A nanobody against the POTRA domain of CdiB

The starting design was a nanobody (VHH) modelled against the POTRA domain of CdiB, an outer membrane transporter from Dickeya dadantii. All structures and binding effects described here came from computation, not experiment. Residues are numbered sequentially along each chain, without an antibody numbering scheme.

Target sequence: FTLREIRFNHSTLLGQRDQTALTAGYLNRCNNLEQINQLMHDVSNWYIQRGYITSRAFLSEQDLSGGVLQLEILEG

Starting nanobody: QVQLVESGGGLVQAGGSLRLSCAASESTFSIKAMGWFRQAPGPEREFVATIFLSSGRTYYRNSVKGRFTISRDNAKNTVYLQMNNMKPEDTAVYYCAATKTFLIATDELYDYWGQGTQVTVSS

Structure prediction before any mutation:
Amino acid sequence: FTLREIRFNHSTLLGQRDQTALTAGYLNRCNNLEQINQLMHDVSNWYIQRGYITSRAFLSEQDLSGGVLQLEILEG
Amino acid sequence: QVQLVESGGGLVQAGGSLRLSCAASESTFSIKAMGWFRQAPGPEREFVATIFLSSGRTYYRNSVKGRFTISRDNAKNTVYLQMNNMKPEDTAVYYCAATKTFLIATDELYDYWGQGTQVTVSS
């Protein structure tokens, strides 16, 4: 499946540059669930590397038919 | 392995109603959602409806909203699709499907599939 947009919900620490850098490899390409899991891991690592070790990225129940993936962020 | 068995298909007049059932094997503990796809003559299955088993939240294709209702019976590991006010464009083979993920509506996301049941709506 192809993702045309990735949204970061409830993130205040990720600026647009960081969001772009984390997502560029996934947008407008064919993805599978393993690649989505890798994206989630990359996002969580961004927080951990900045000392936010209690932050989490996770997926909510959502419809992907529109090509928009929503990531839920808990910023500890 | 999860096995899905559909039933309840058949012939119905336009404006009529039909109820599909999908029974799952007892191995549903890893399943997050169950739902229905349909395929008319053509290359691709289209999403109809999905219900998340834990939350009970439902999602529908726009063209069936208000006419179709998906529901579940957790005691029987069974999902139902109540189809009301049926139209000739609803004619298709209907497939039950199940996913282990919170992401739905694209057939690539569903891990288990039934054999399909024919639904035909006459004008």

The nanobody lay along the target loop running from L59 to S65. In CDR3, F102 and I104 formed backbone-to-backbone hydrogen bonds with the target's Q62, and I104 also with L64. Binder L103 rested against the target's L59, Q62, L64 and L69, while binder T101, T106, E108 and L109 covered the target's F1 and helical L33. From CDR2, F52 and S55 met target E61, and Y59 met target D63. Each trial mutated the nanobody and was compared with the baseline, the best design up to that point.

Trial 1 combined F52L and E108F. F52 had packed against target E61, and E108 had hydrogen-bonded to the backbone of target F1. Predicted affinity fell sharply, and the pair was discarded. The variant could not be placed reliably, so its contacts were unknown. A phenylalanine side chain cannot replace the glutamate's hydrogen bond, which may have contributed.

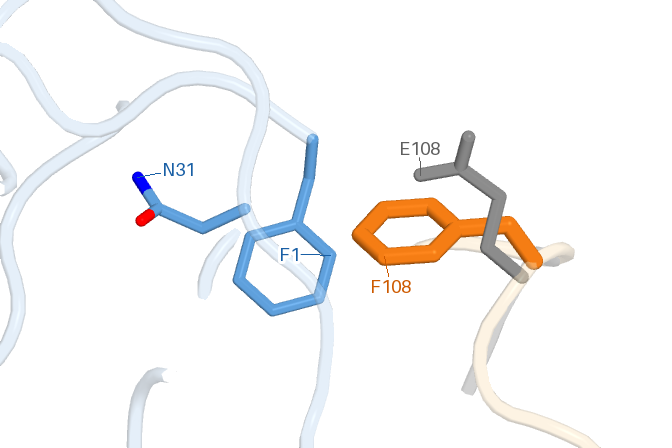
E108F near target F1 and N31, with the variant laid onto the earlier pose (old side chain gray, new one orange, target residues blue). Dashes in these pictures mark polar contacts in a single prediction; the text follows the consensus of the predictions, so the two can differ.

Trial 2 made A105S and L109F in CDR3. A105 had grazed target D63 and S65, and L109 had packed against target F1 and L33. This binder was predicted to engage the target less tightly than the baseline and was dropped. Its pose was also uncertain, leaving crowding by the larger side chains only a possibility.

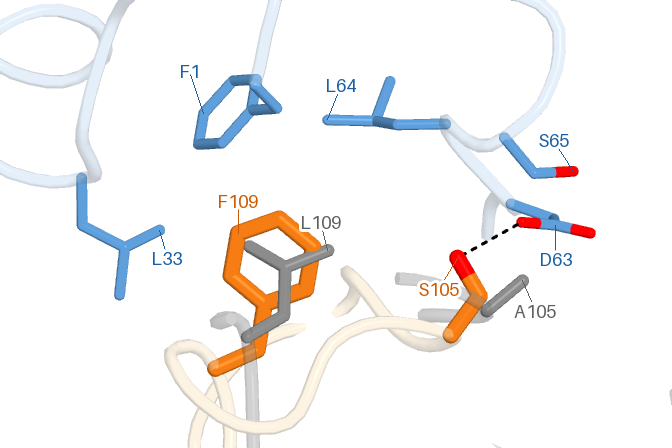
L109F and A105S beside target F1, L33, D63, L64 and S65.

Trial 3 introduced Y59W and F102V. Y59 had lain against target D63, and the F102 ring against target S60 and E61. The variant was computed to bind more strongly and became the baseline. W59 still met D63, while V102 kept the earlier contacts and added target L59. Valine favors an extended backbone, which may suit this strand-like pairing, although the two mutations were not separated.

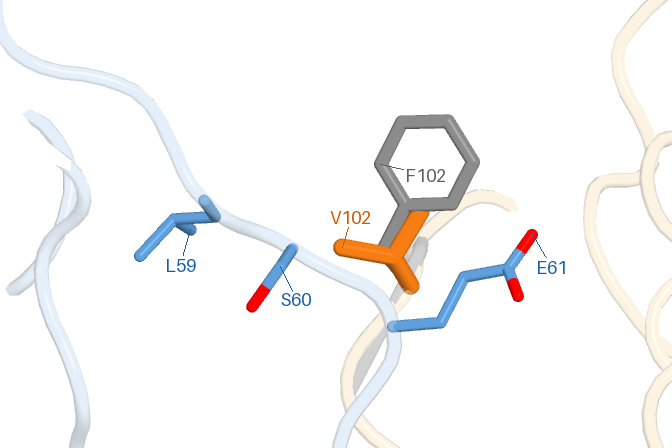
F102V beside target L59, S60 and E61.

Trial 4 made S30G and A105G. S30, in CDR1, had no lasting target contact, and A105 only brushed target D63 and S65. Predicted affinity increased, and both glycines were carried forward. The contacts at these positions were unchanged and did not explain the gain. Glycine permits backbone angles that other residues resist, so it may have eased the CDR3 conformation.

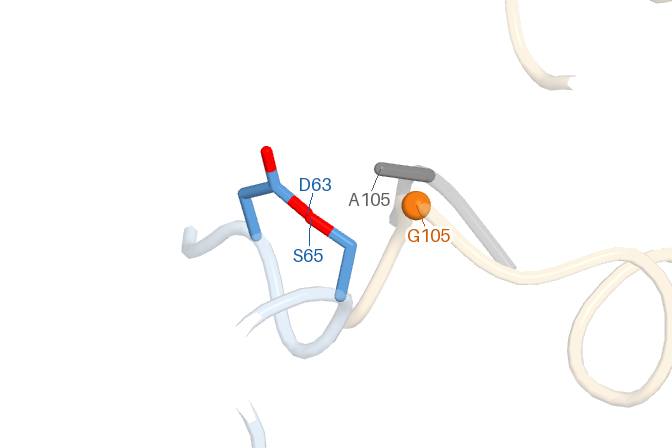
A105G beside target D63 and S65.

Trial 5 paired W59I with I104P. W59 and I104 had both packed against target D63, and I104 had backbone bonds to target Q62 and L64. In the calculation, the pair appeared to compromise binding severely, and it was rejected. Binder I59 still touched D63, but P104 kept only the bond to L64, and binder L109 lost a contact with that residue. Proline has no amide hydrogen to donate, which probably broke the pairing with Q62.

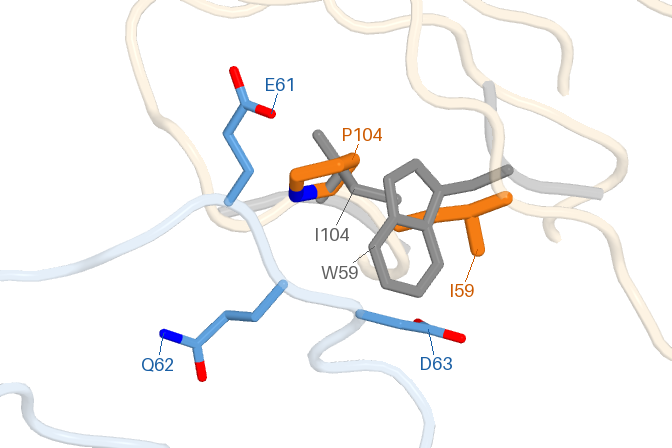
I104P and W59I beside target E61, Q62 and D63.

Trial 6 made F52N and T101L, replacing residues that had rested on target E61 and L33, respectively. On this prediction, binding would be much weaker, so the baseline stood. N52 hydrogen-bonded to E61, and L101 still met L33. Binder W59 and I104 gained packing on target E61 and Q62, but S55 lost its bond to E61 and E108 its packing on target F1. The new hydrogen bond may merely have displaced an existing one, while an aromatic surface was given up.

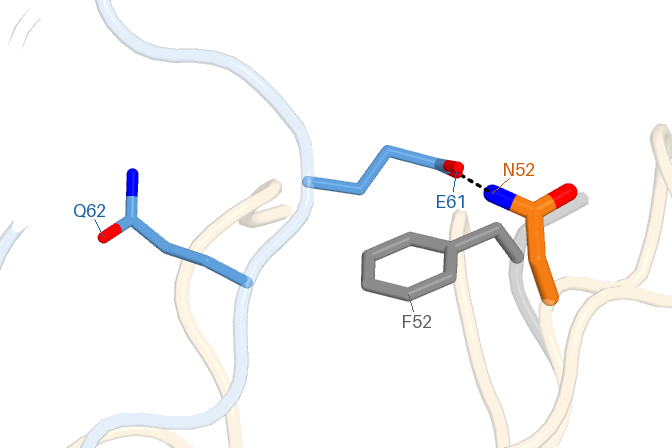
F52N beside target E61 and Q62.

Trial 7 combined V102Q and E108F. V102 had packed along target L59, S60 and E61, and E108 had both touched and hydrogen-bonded to target F1. Predicted affinity dropped steeply, and neither mutation was kept. Q102 preserved the valine's contacts and added a bond to the backbone of target L59, whereas F108 made no lasting contact. Losing the hold on F1 plausibly outweighed the added bond.

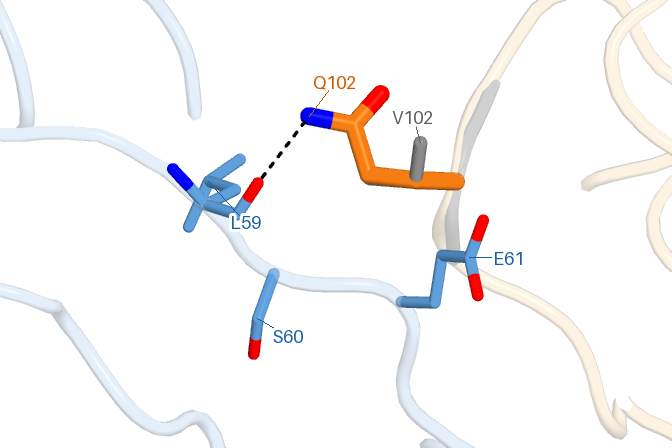
V102Q beside target L59, S60 and E61.

Trial 8 introduced G105Q and E108M. G105 had lain at the edge of target D63 and S65, and E108 against target F1. The binder was predicted to engage far less tightly and was set aside. No dependable pose emerged. Reduced backbone freedom at 105 and the missing carboxylate at 108 were both possible causes.

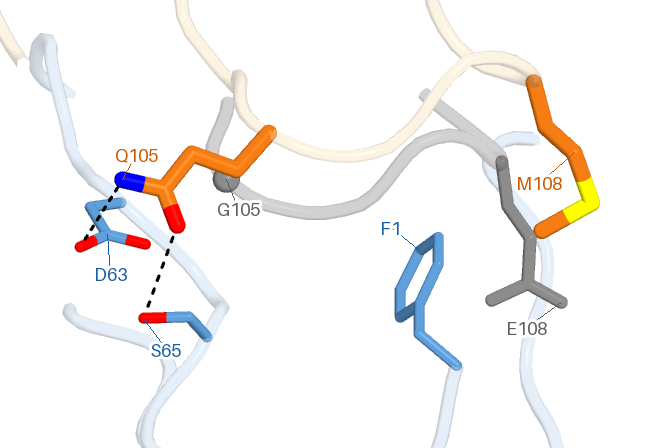
G105Q and E108M near target F1, D63 and S65.

Trial 9 made L53V and L109Q. L53, in CDR2, had no steady target contact, whereas L109 had touched target F1, L33 and L64. The variant was computed to bind much more weakly and was discarded. V53 remained off the interface, and Q109 met only F1. A polar amide was probably a poor substitute for leucine on this hydrophobic patch.

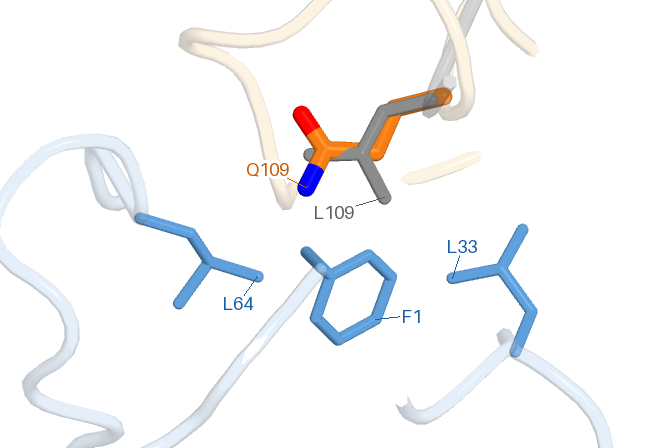
L109Q beside target F1, L33 and L64.

Trial 10 combined A33G in CDR1 with W59Y, a return to the starting tyrosine. Binder A33 had made no lasting target contact, and W59 had packed against target D63. Predicted affinity increased, and this became the baseline. G33 stayed off the interface, while Y59 kept D63 and hydrogen-bonded to the backbone of target E61. Binder E108 and L109 lost packing on target F1 and L64, respectively. The tyrosine hydroxyl may have helped, but this bond was absent in the starting design, so it perhaps depended on the other mutations.

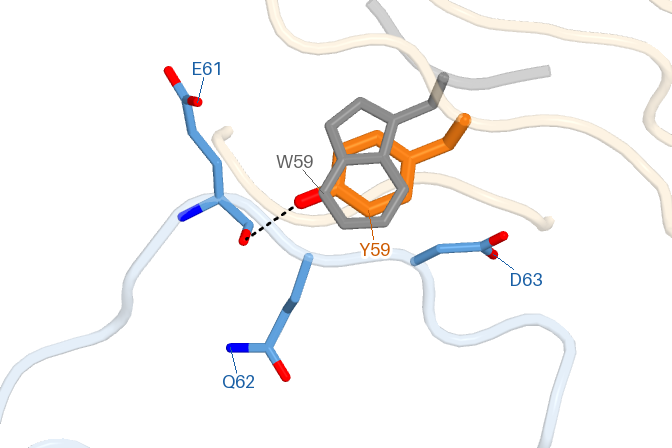
W59Y beside target E61, Q62 and D63.

Trial 11 made T101V and V102W. T101 by then only grazed target L33, and V102 lay along target L59, S60 and E61. The pair appeared to compromise modelled binding and was not retained. V101 packed against L33, and binder E108 regained packing on target F1, but W102 lost target L59 and S60. The indole was probably too bulky to lie where valine had.

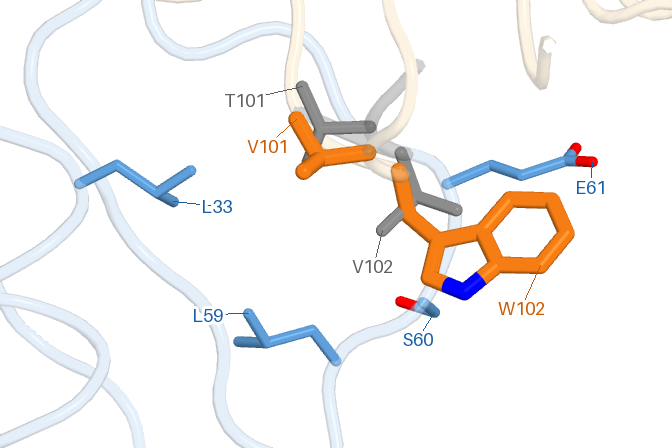
V102W and T101V beside target L33, L59, S60 and E61.

Trial 12 introduced G105T and T106D. G105 had skimmed target D63 and S65, and T106 had packed against target F1. By this prediction, binding would be far weaker, and the baseline was kept. Yet T105 packed against both its neighbors and hydrogen-bonded to D63 and the S65 backbone, while D106 still touched F1. The contacts did not explain the loss. Backbone strain at 105, or a charge beside the F1 ring, might have been responsible.

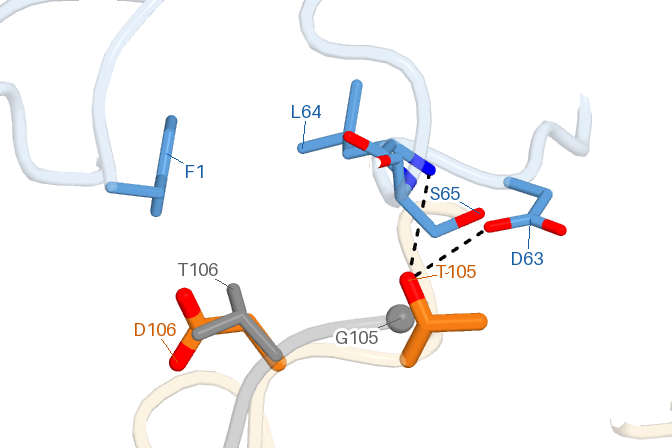
G105T and T106D beside target F1, D63, L64 and S65.

Trial 13 made G30S, a reversion, and S54R in CDR2. Neither old residue had steady target contact. Predicted affinity stayed about the same, and the baseline was unchanged. Neither new residue engaged the target. This hinted that A105G had mattered more than S30G in trial 4, though S54R could have masked an effect.

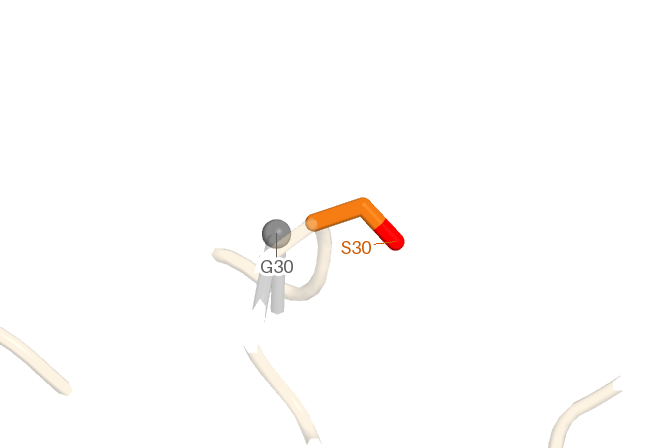
G30S, with no target residue close enough to be drawn.

Trial 14 paired the reversion G33A with V102G. G33 had been off the interface, and V102 had packed against target L59, S60 and E61. The binder was predicted to engage much less tightly and was rejected. A33 made no steady contact, and G102 kept only its backbone bond to target Q62, although binder L109 regained target L64. Backbone pairing at 102 seemed insufficient without side-chain packing, but undoing A33G may also have contributed.

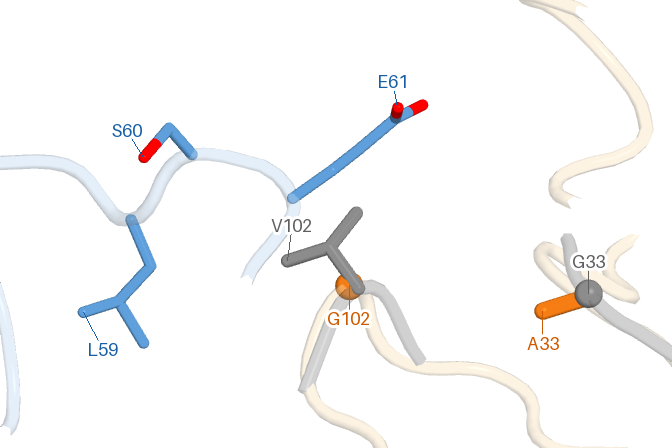
V102G and G33A, shown with target L59, S60 and E61.

Trial 15 made G105Y and E108I. G105 had brushed target D63 and S65, and E108 had bonded to the backbone of target F1. The variant was computed to bind less strongly and was dropped. Y105 packed against target L64 and S65, and I108 against F1 without the hydrogen bond. The added packing apparently did not repay the loss of that bond or of glycine's flexibility.

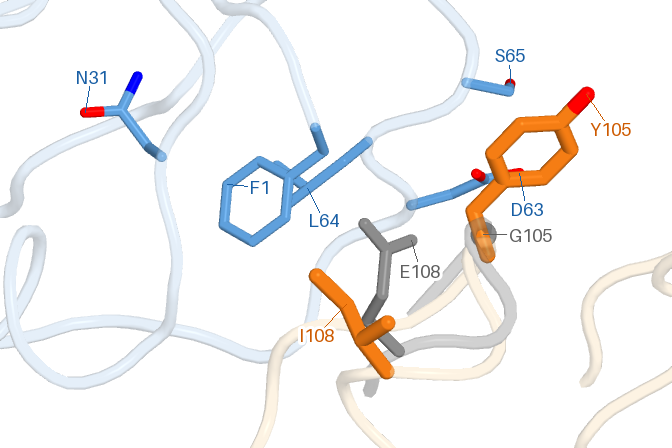
G105Y and E108I near target F1, N31, D63, L64 and S65.

Trial 16 combined V102Y and G105T. V102 had covered target L59, S60 and E61, and G105 had scarcely met target D63 and S65. Predicted affinity decreased greatly, and the baseline remained. T105 again hydrogen-bonded to D63 and the S65 backbone, while Y102 lost target L59. Phenylalanine and tryptophan had missed that residue too, suggesting that rings fitted poorly here, though T105 may have shared in the loss.

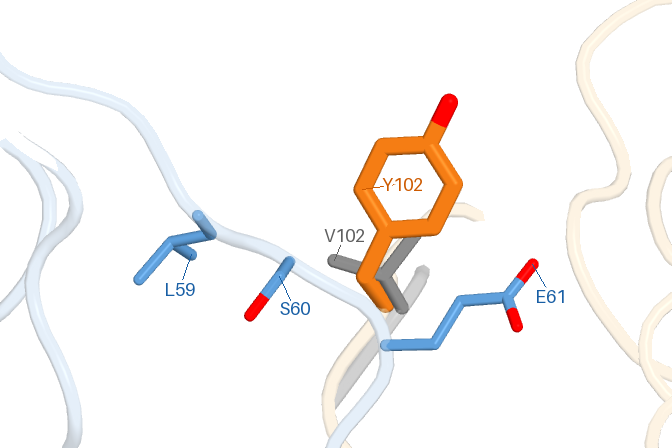
V102Y beside target L59, S60 and E61.

Trial 17 introduced R57F and L103Y. R57, in CDR2, had grazed target E61, and L103 had nestled against target L59, Q62 and L64. The pair appeared to compromise predicted binding badly and was discarded. With no trustworthy pose, the cause was uncertain. Tyrosine may have overfilled the leucine's site, and R57F removed a positive charge near the acidic E61.

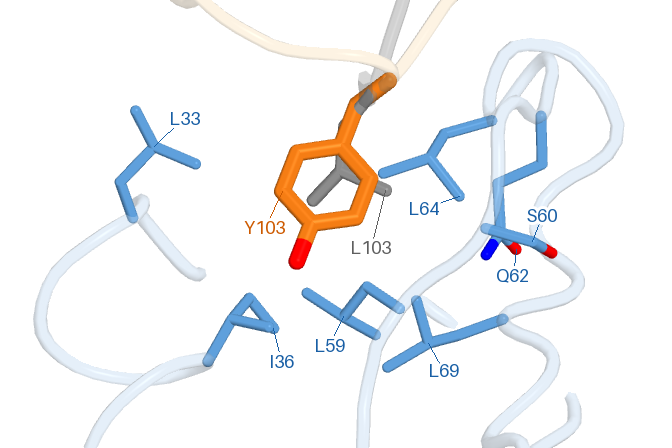
L103Y among target L33, I36, L59, Q62, L64 and L69, with the variant laid onto the earlier pose.

The best design overall came from trial 10 and differed from the start by S30G, A33G, F102V and A105G. It was predicted to bind far better than the starting nanobody, with moderate confidence in the modelled interface.

Final nanobody: QVQLVESGGGLVQAGGSLRLSCAASESTFGIKGMGWFRQAPGPEREFVATIFLSSGRTYYRNSVKGRFTISRDNAKNTVYLQMNNMKPEDTAVYYCAATKTVLIGTDELYDYWGQGTQVTVSS

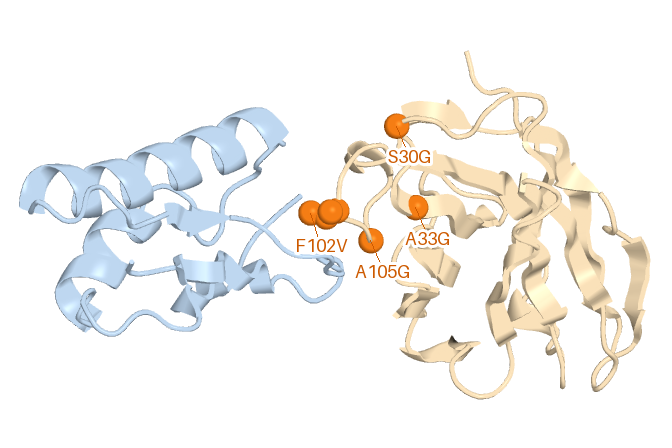
The final complex, with the target pale blue, the binder pale orange and the side chains that differ from the start as orange spheres.

Because mutations came in pairs, the preferences at individual positions remained inferences. The predictions favored a CDR3 that paired its backbone with target Q62 and L64 through positions 102 and 104, with compact valine at 102, leucine at 103, isoleucine at 104 and glycine at 105. Around target F1 and L33, they favored threonine at binder 106, a hydrogen-bonding glutamate at 108 and leucine at 109. In CDR2, they favored aromatic F52 and hydrogen-bonding S55 against target E61, with Y59 reaching the E61 backbone and D63.

The predictions argued against proline at binder 104, rings or glycine at 102, larger residues at 105, nonpolar replacements at 108, and glutamine or phenylalanine at 109. Extra hydrogen bonds did not reliably improve modelled binding. The favored designs preserved the backbone pairing and supported it with closely fitting side chains.